A protein surface that mixes arginines, exposed backbone and small hydrophobic patches poses an awkward chemical problem. A binder has to cover the greasy parts while compensating each polar group for the water it displaces. The target here, a nitroreductase family deazaflavin-dependent oxidoreductase from a Chloroflexota bacterium, presented such a surface to a helical minibinder of 70 residues. All structures and outcomes were computed rather than measured, so every effect on binding is a computational prediction, untested by experiment.

Target sequence: MPIPDVVPFYGSVKDQLIAEIREFGHAVTGIYVGRQALVLTTTGARSGEPRVSPLAYSMDDGRYVVTASRGGSPRHPSWYLNLVANPIVTIEVDGQAIRARAIVAAGRERERLWNQHIALHPGIGAYRDMTSREIPVVVLEPIR

Starting binder: GESPEELAARYRAALQELAARPDATLETLAELMQSFEREFERRFGDEAEEFLDDVLEFPMAEALEILRRR

Modelled complex:
């Protein structure tokens, strides 16, 4: 049964992962077990409504780093377009909600952060080979 | 007609079956994903854009895990 046990219990794979991160601080089921993941809330660029996305992350000098991989798709995910339009976001990680400023990394900084990220999340490295789109690397810098 | 959720479920199942085949490659998985993405956008447009983000992200992550383990 490819889907039913996950979907009926929590709605969708996404909703289940969000709920686990919020309740336990990490995934307890599925392929994200043992991986660093956070919940990102962006402001919908068209709707103005909050949009919630669970994402794998890595750390760099107190900053949270995510990639807009969209599973290797040739197009950017909505959450990336949202944070380009409104870079003030919220992340939920380690039992805390943190306001952050999103900064799209460029040049050598992007390359350095990408390499650190895929060392932690090798599956994300595979997505680069599936698309000619340069996958954005986004730094989420806490606002204190 | 078929809902976005029903089309996505068919895609997820097809992706898992493909990933389990001995001749599966990143290229063949990517081709199936891109074909699905085009059909989904044609049928449902931008009203389900954020759902499509999830359907492209999570099923592919599952499929890559299958590919890696075989």
């Amino acid at each position: 049964m490819p889907i039913p046990d996950v979907v009926p219990f929590y709605g969708s794979v996404k909703d289940q992962l969000i709920a686990e991160i919020r309740e336990f601080g990490h995934a307890v089921t599925g392929i994200y077990v043992g991986r660093q993941a956070l919940v990102l809330t962006t402001t919908g660029a068209r709707s103005g409504e909050p949009r919630v996305s669970p994402l794998a992350y890595s750390m760099d000098d107190g900053r949270y780093v995510v990639t807009a991989s969209r599973g290797g798709s040739p197009r950017h995910p909505s959450w990336y377009l949202n944070l380009v339009a409104n870079p003030i976001v919220t992340i939920e990680v380690d039992g805390q909600a943190i306001r952050a400023r999103a900064i799209v990394a460029a040049g050598r900084e992007r390359e350095r952060l990408w390499n650190q990220h895929i060392a932690l999340h090798p599956g994300i490295g595979a997505y680069r080979d599936m698309t000619s789109r340069e996958i954005p690397v986004v730094v989420l810098e806490p606002i204190r | 007609g078929e809902s976005p959720e029903e089309l996505a479920a068919r895609y997820r199942a097809a992706l898992q079956e493909l990933a389990a085949r001995p001749d599966a490659t990143l290229e063949t998985l990517a081709e199936l994903m891109q074909s699905f993405e085009r059909e989904f956008e044609r049928r449902f447009g931008d009203e389900a854009e954020e759902f499509l983000d999830d359907v492209l992200e999570f099923p592919m992550a599952e499929a890559l895990e299958i590919l890696r383990r075989r």

The binder met the target mainly through its second and third helices. Each variant was built on the running best, initially this starting design, and its mutations were carried forward only if it ranked better.

The first mutation was L64Y, in helix 3, where the binder's leucine rested against target Tyr127. The variant ranked worse. The new tyrosine lay against target Gly123 and Ala126, while binder Met60 and the backbone of Ala61 picked up Tyr127. The larger ring may have fitted this spot less comfortably than leucine.

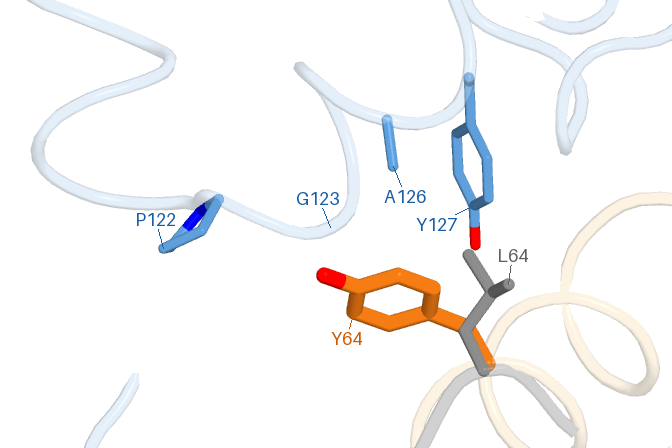
L64Y, with the old side chain in gray, the new one in orange, and target Pro122, Gly123, Ala126 and Tyr127 in blue. Here and below, any dashes link polar atoms that lie close in one sampled model; a bond that most other predictions lack is treated as absent in the text.

D46E/F58L changed a loop aspartate that formed a salt bridge with target Arg46, and a helix 3 phenylalanine nestled among target Val13, Lys14, Leu17 and Tyr32. The pair was predicted to impair binding. Glu46 found no steady partner, and Leu58 reached only Val13 and Tyr32. Either the lost bridge or the thinner hydrophobic cover could have been responsible.

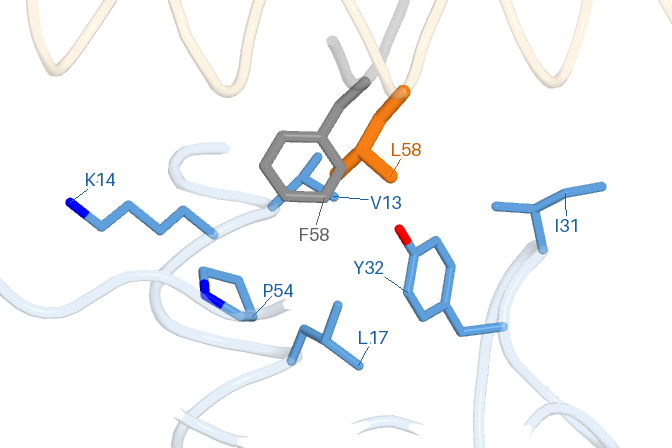
F58L beside target Val13, Lys14, Leu17 and Tyr32.

E50L/E62K replaced two glutamates in helix 3. Glu50 lay along target Arg51 and paired with its charge, whereas Glu62 only grazed target Ile31. The predicted effect was strongly negative. Leu50 hardly reached Arg51, Lys62 stayed peripheral, and binder Asp53 lost a hydrogen bond to target Ser78. Giving up a salt bridge with no polar substitute was a plausible cost, though the charge reversal at position 62 may also have mattered.

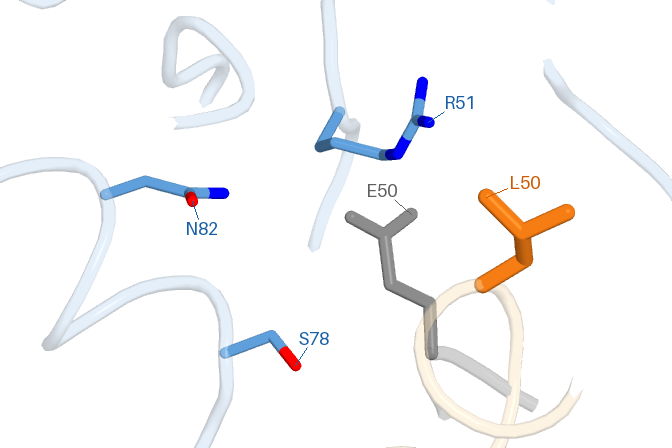
E50L with target Arg51, Ser78 and Asn82.

L52Y altered a helix 3 leucine that just brushed target Arg70. It ranked far worse than the running best. The tyrosine was equally marginal to the interface, but binder Asp46 lost its bridge to target Arg46, and binder Leu56 came away from Arg70. The local contacts did not explain so large an effect.

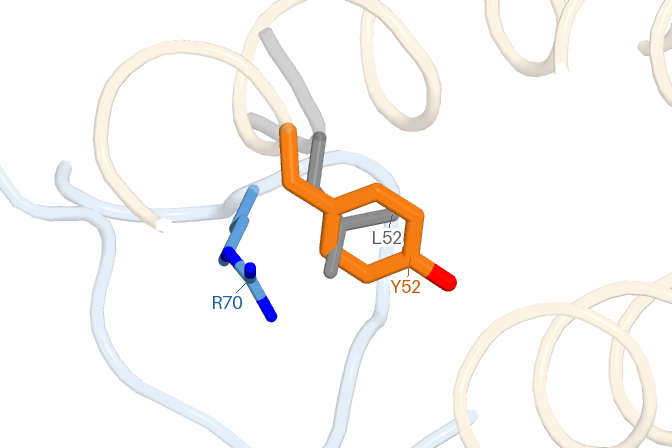
L52Y next to target Arg70.

In E37M/D53M, both original residues formed salt bridges with target Arg70. Glu37, in helix 2, also hydrogen bonded to target Ser73, while Asp53, in helix 3, touched target Pro77 and bonded to the side chain and backbone of Ser78. The variant was computed to be highly unfavorable. Met37 scarcely met Arg70, Met53 lay against target Lys14 and Pro54, and binder Glu50 lost its hold on target Arg51. Methionine cannot reproduce a carboxylate's polar network, which probably explains the rearrangement, although neither mutation was tested alone.

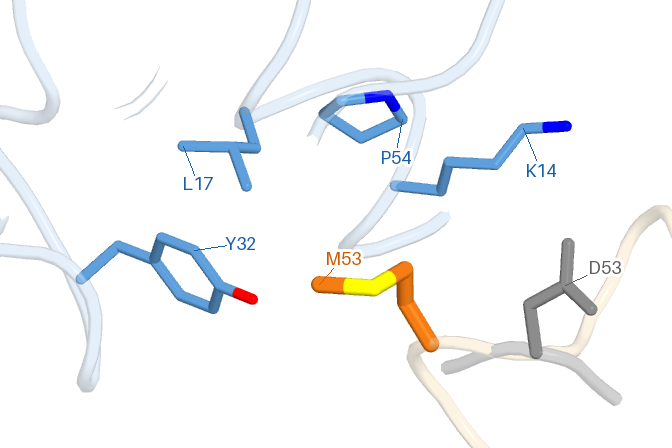
D53M, with the old binder overlaid on the new pose, near target Lys14, Leu17, Tyr32 and Pro54.

A13M/E57R combined a helix 1 alanine that had no steady target contact with a helix 3 glutamate that hydrogen bonded to the backbone of target Arg70 and Gly71. The changes were predicted to be tolerated, ranking about the same, and were not kept. Met13 remained off the interface, while Arg57 bonded to target Tyr32 and the backbone of Pro54. Position 57 apparently did not require a negative charge.

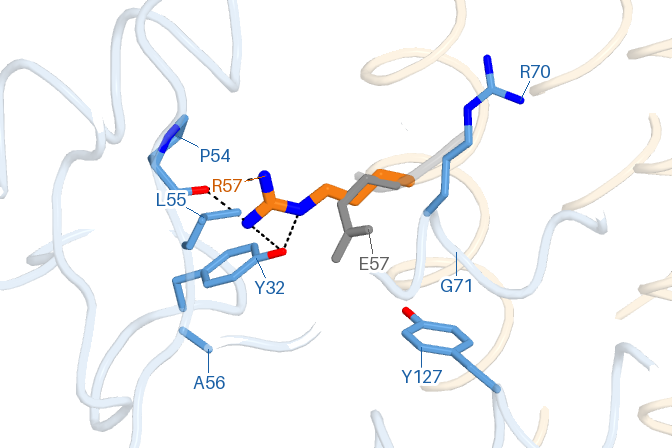
E57R among target Tyr32, Pro54, Arg70 and Gly71.

E50W returned to the glutamate paired with target Arg51, this time as a single mutation. It was predicted to be damaging. Tryptophan still lay against the arginine, but the salt bridge was gone and no hydrogen bond replaced it. A broad ring alone seemed insufficient payment for the lost polar interaction.

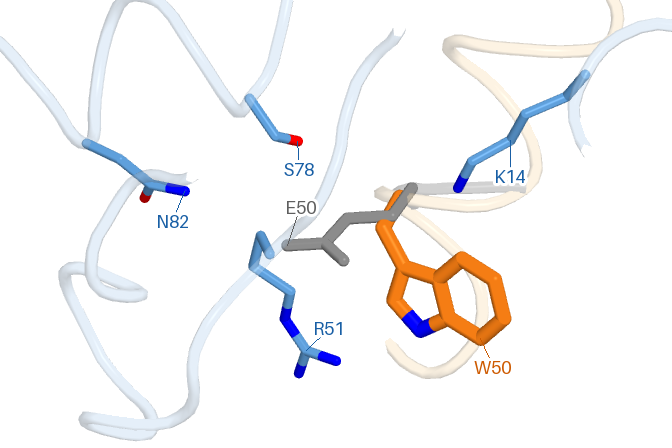
E50W with target Lys14, Arg51, Ser78 and Asn82.

M60A shortened a helix 3 methionine that reached target Gly71 and Met130. This variant ranked far worse. Alanine touched Gly71 and target Tyr127 but no longer Met130, and binder Met33 shifted from target Gly72 and Ser73 toward Gly71 and Met130. The long side chain had probably filled a space that its neighbor could cover only by leaving its own place.

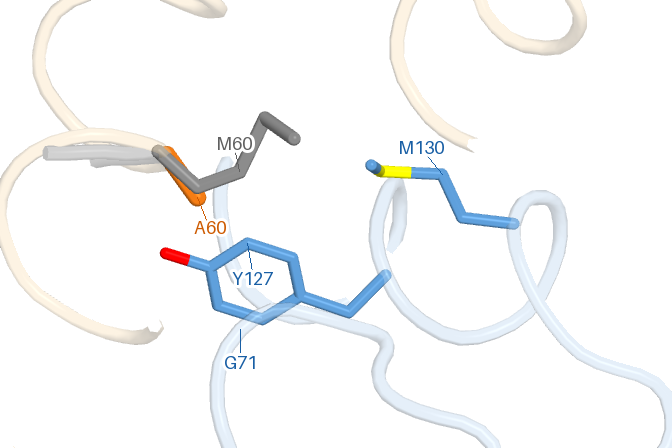
M60A facing target Gly71, Tyr127 and Met130.

L56W/F58L enlarged the helix 3 leucine lying against target Arg70 and shrank the phenylalanine on the patch around target Val13 and Tyr32. Binding was predicted to be severely impaired. Trp56 still met Arg70, Leu58 exchanged Val13 for target Tyr10, and the bridge from binder Asp46 to target Arg46 disappeared. Both variants containing F58L had now fared poorly, suggesting a preference for phenylalanine without isolating it.

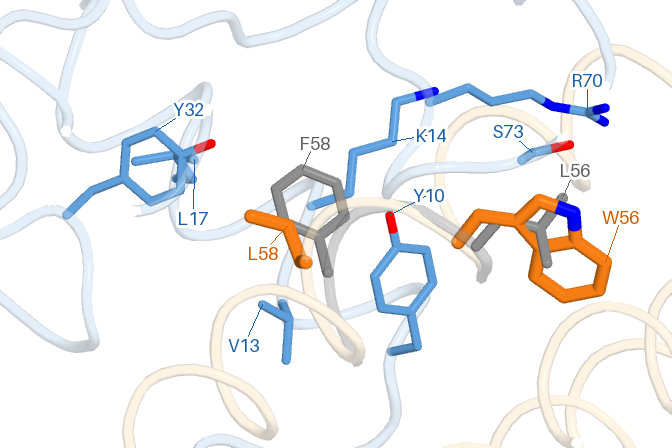
L56W/F58L with target Tyr10, Val13, Lys14, Leu17, Tyr32, Arg70 and Ser73.

L26W/E50V changed a helix 2 leucine in contact with target Ala126 and Met130, along with the glutamate bridged to target Arg51. The result was computed to be very unfavorable. Trp26 kept the leucine's partners, and Val50 touched Arg51 without any charge pairing. Another uncompensated polar loss at position 50 would fit, as would crowding by the tryptophan.

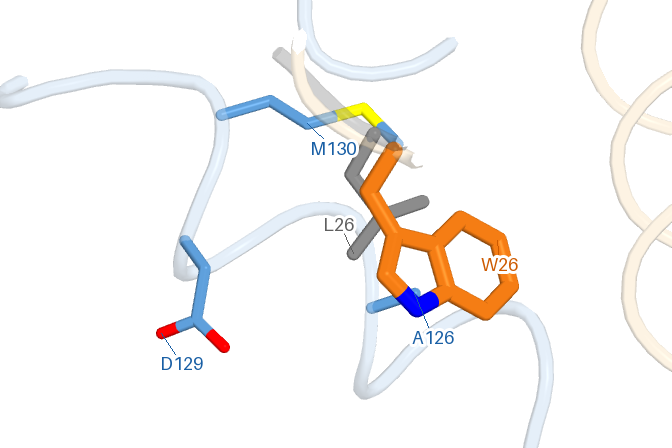
L26W against target Ala126, Asp129 and Met130.

E57Q swapped an acid for an amide at the helix 3 position that bonded to the backbone of target Arg70 and Gly71. It was predicted to improve binding and became the running best. Gln57 hydrogen bonded to the backbone of target Pro54 instead. Glutamine can donate a hydrogen bond to a carbonyl, which a charged glutamate cannot. Arginine had also reached Pro54 without an overall gain, so the advantage may have come from making that bond without burying a charge.

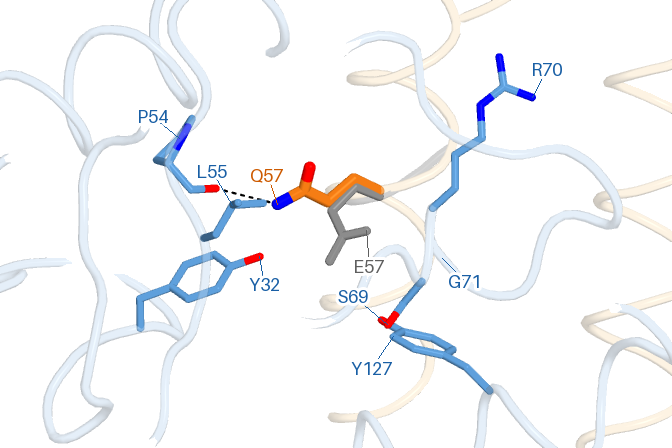
E57Q surrounded by target Tyr32, Pro54, Arg70, Gly71 and Tyr127.

With Gln57 in place, M33Y replaced the helix 2 methionine that lay over target Gly72 and Ser73. The predicted effect was large and negative. Tyr33 bonded to the backbone of target Arg70 and Gly71 and pressed against Gly71 and Met130. However, binder Met60 lost Gly71, binder Gln34 lost target Pro74, and binder Arg68 came close to the like charge of target Arg35. The ring seemed to gain its contacts at the expense of the surrounding fit.

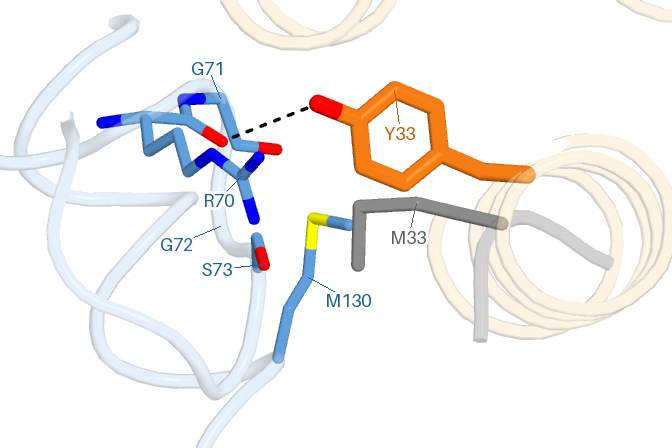
M33Y beside target Arg70, Gly71, Gly72, Ser73 and Met130.

E37Y changed the helix 2 glutamate that engaged target Arg70 and Ser73. It ranked worse. Tyrosine settled against target Pro74 and Arg75, giving up both the salt bridge and the hydrogen bond. Together with the earlier methionine variant, this suggested that a carboxylate was worth more here than additional packing.

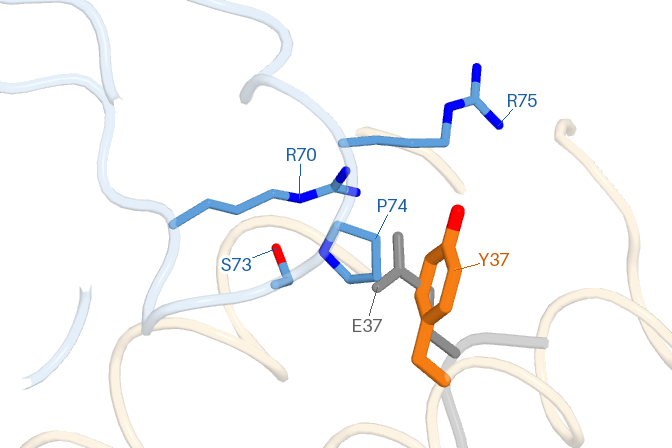
E37Y with target Arg70, Ser73, Pro74 and Arg75.

A8K fell in helix 1, where the alanine of the running best touched target Tyr10. The mutation was predicted to be highly damaging. Lys8 made no steady contact, binder Arg12 came away from target Phe9, and binder Pro59 left Tyr10. A long, charged side chain may have prevented the close approach that alanine allowed at this aromatic edge.

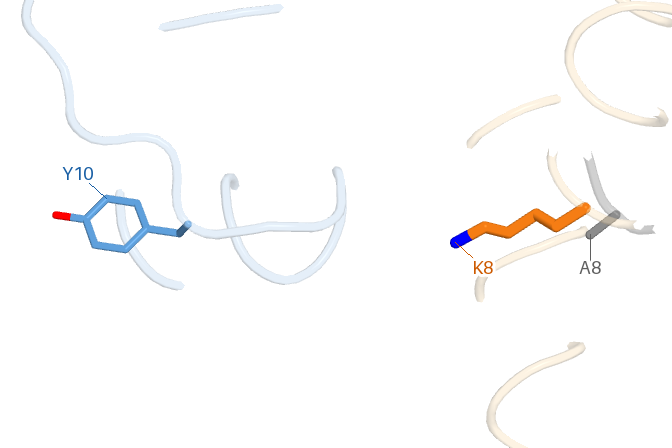
A8K near target Tyr10.

A30I added bulk to a helix 2 alanine that sat against target Met130. The variant ranked much worse. Isoleucine reached target Gly72 and Tyr127 as well as Met130, but binder Met60 lost its contact with Met130, and binder Gln34 lost a hydrogen bond to that residue's backbone. The branched side chain probably acted as a wedge in an already filled region.

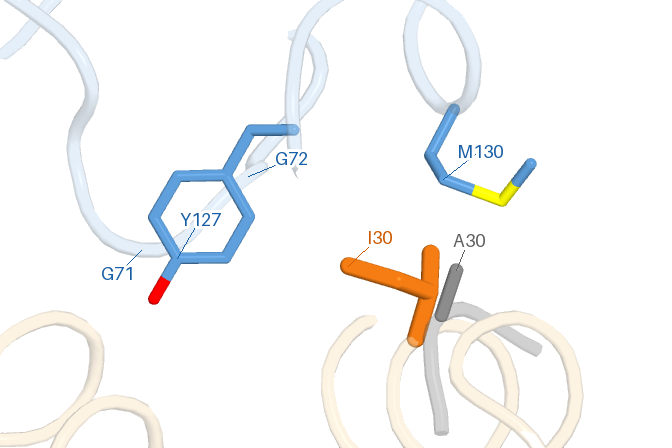
A30I among target Gly71, Gly72, Tyr127 and Met130.

L56H put a polar ring in place of the helix 3 leucine alongside target Arg70. This was computed to be unfavorable. His56 touched Arg70 and target Ser73, and contacts were gained elsewhere too, so the contacts offered no clear explanation. Leucine may simply have been a better match for the aliphatic stretch of the arginine.

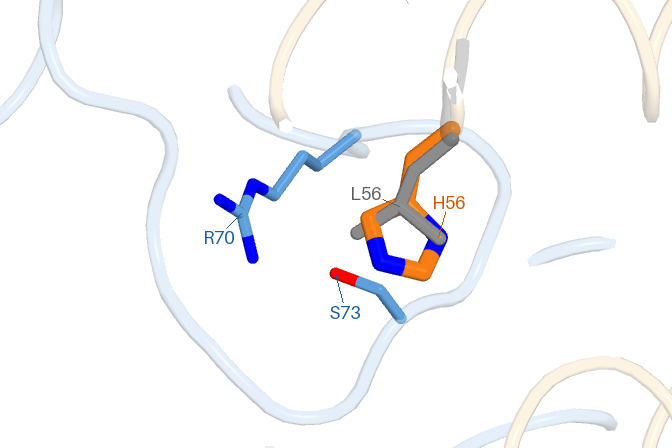
L56H alongside target Arg70 and Ser73.

Q16F/E50Y changed a helix 1 glutamine with no steady target contact and the glutamate that paired with target Arg51. The combination was predicted to be advantageous, and both mutations joined the running best. Phe16 stayed off the interface. Tyr50 lay against target Arg51 and Ser78, hydrogen bonded to target Asn82, and bonded to Arg51 through its own backbone. Unlike leucine, valine or tryptophan, it had replaced the salt bridge with new polar interactions. That is a likely source of the gain, but a contribution from Phe16 could not be excluded.

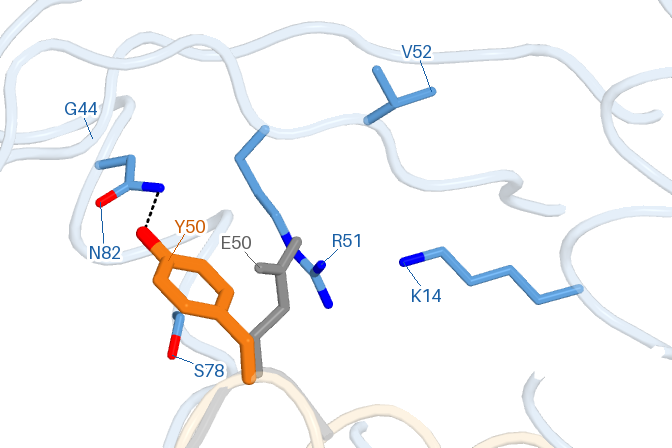
E50Y with target Gly44, Arg51, Ser78 and Asn82.

E41Q/L64Y neutralized a helix 2 glutamate bridged to target Arg75 and enlarged the leucine that now touched target Gly123 and Tyr127. It ranked far worse than the running best. Gln41 kept only a glancing contact with Arg75, Tyr64 again left Tyr127 and lay on Gly123 and Ala126, and binder Gln57 lost its bond to target Pro54. L64Y alone had been unfavorable in the starting design, and removing the salt bridge probably added to the cost.

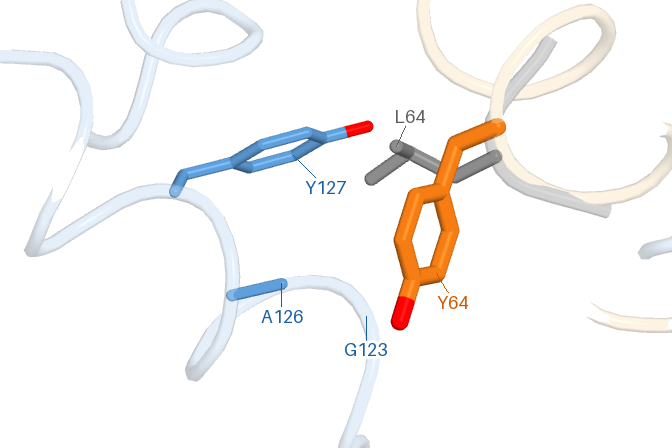
L64Y facing target Gly123, Ala126 and Tyr127.

The best design overall carried Q16F/E50Y/E57Q. It ranked better than the start, and its interface was predicted with confidence.

Final binder: GESPEELAARYRAALFELAARPDATLETLAELMQSFEREFERRFGDEAEYFLDDVLQFPMAEALEILRRR

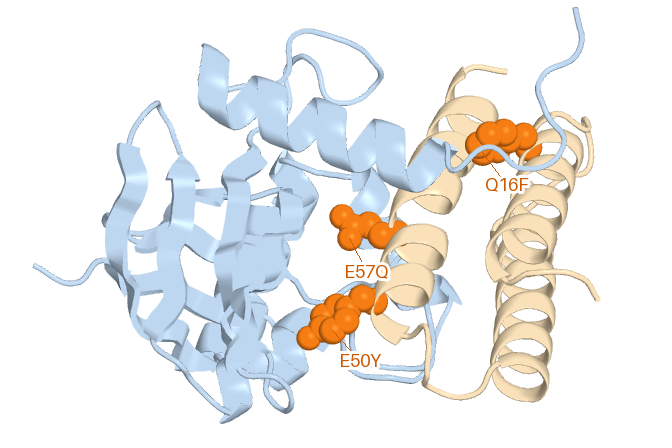
The whole final complex, with the target in pale blue, the binder in pale orange, and the Q16F/E50Y/E57Q side chains as orange spheres.

The predictions favored a binder that met the target's basic residues with well-placed acids. Binder Glu37, Glu49 and Asp53 gathered around target Arg70, Glu41 paired with target Arg75, and Asp54 with target Lys14 and Arg51. Neutral polar residues were preferred where they found hydrogen bonds of their own: glutamine at binder position 57 for the backbone of target Pro54, and probably tyrosine at position 50 for target Asn82.

For the nonpolar contacts, the predictions favored keeping the existing fit: binder Phe58 by target Val13 and Tyr32, flexible Met33 and Met60 around the target's glycine loop and Met130, leucines at binder positions 56 and 64, and small alanines at 8 and 30. They argued against trading a salt bridge for packing alone, trimming Met60, or adding bulk that gains contacts by displacing its neighbors.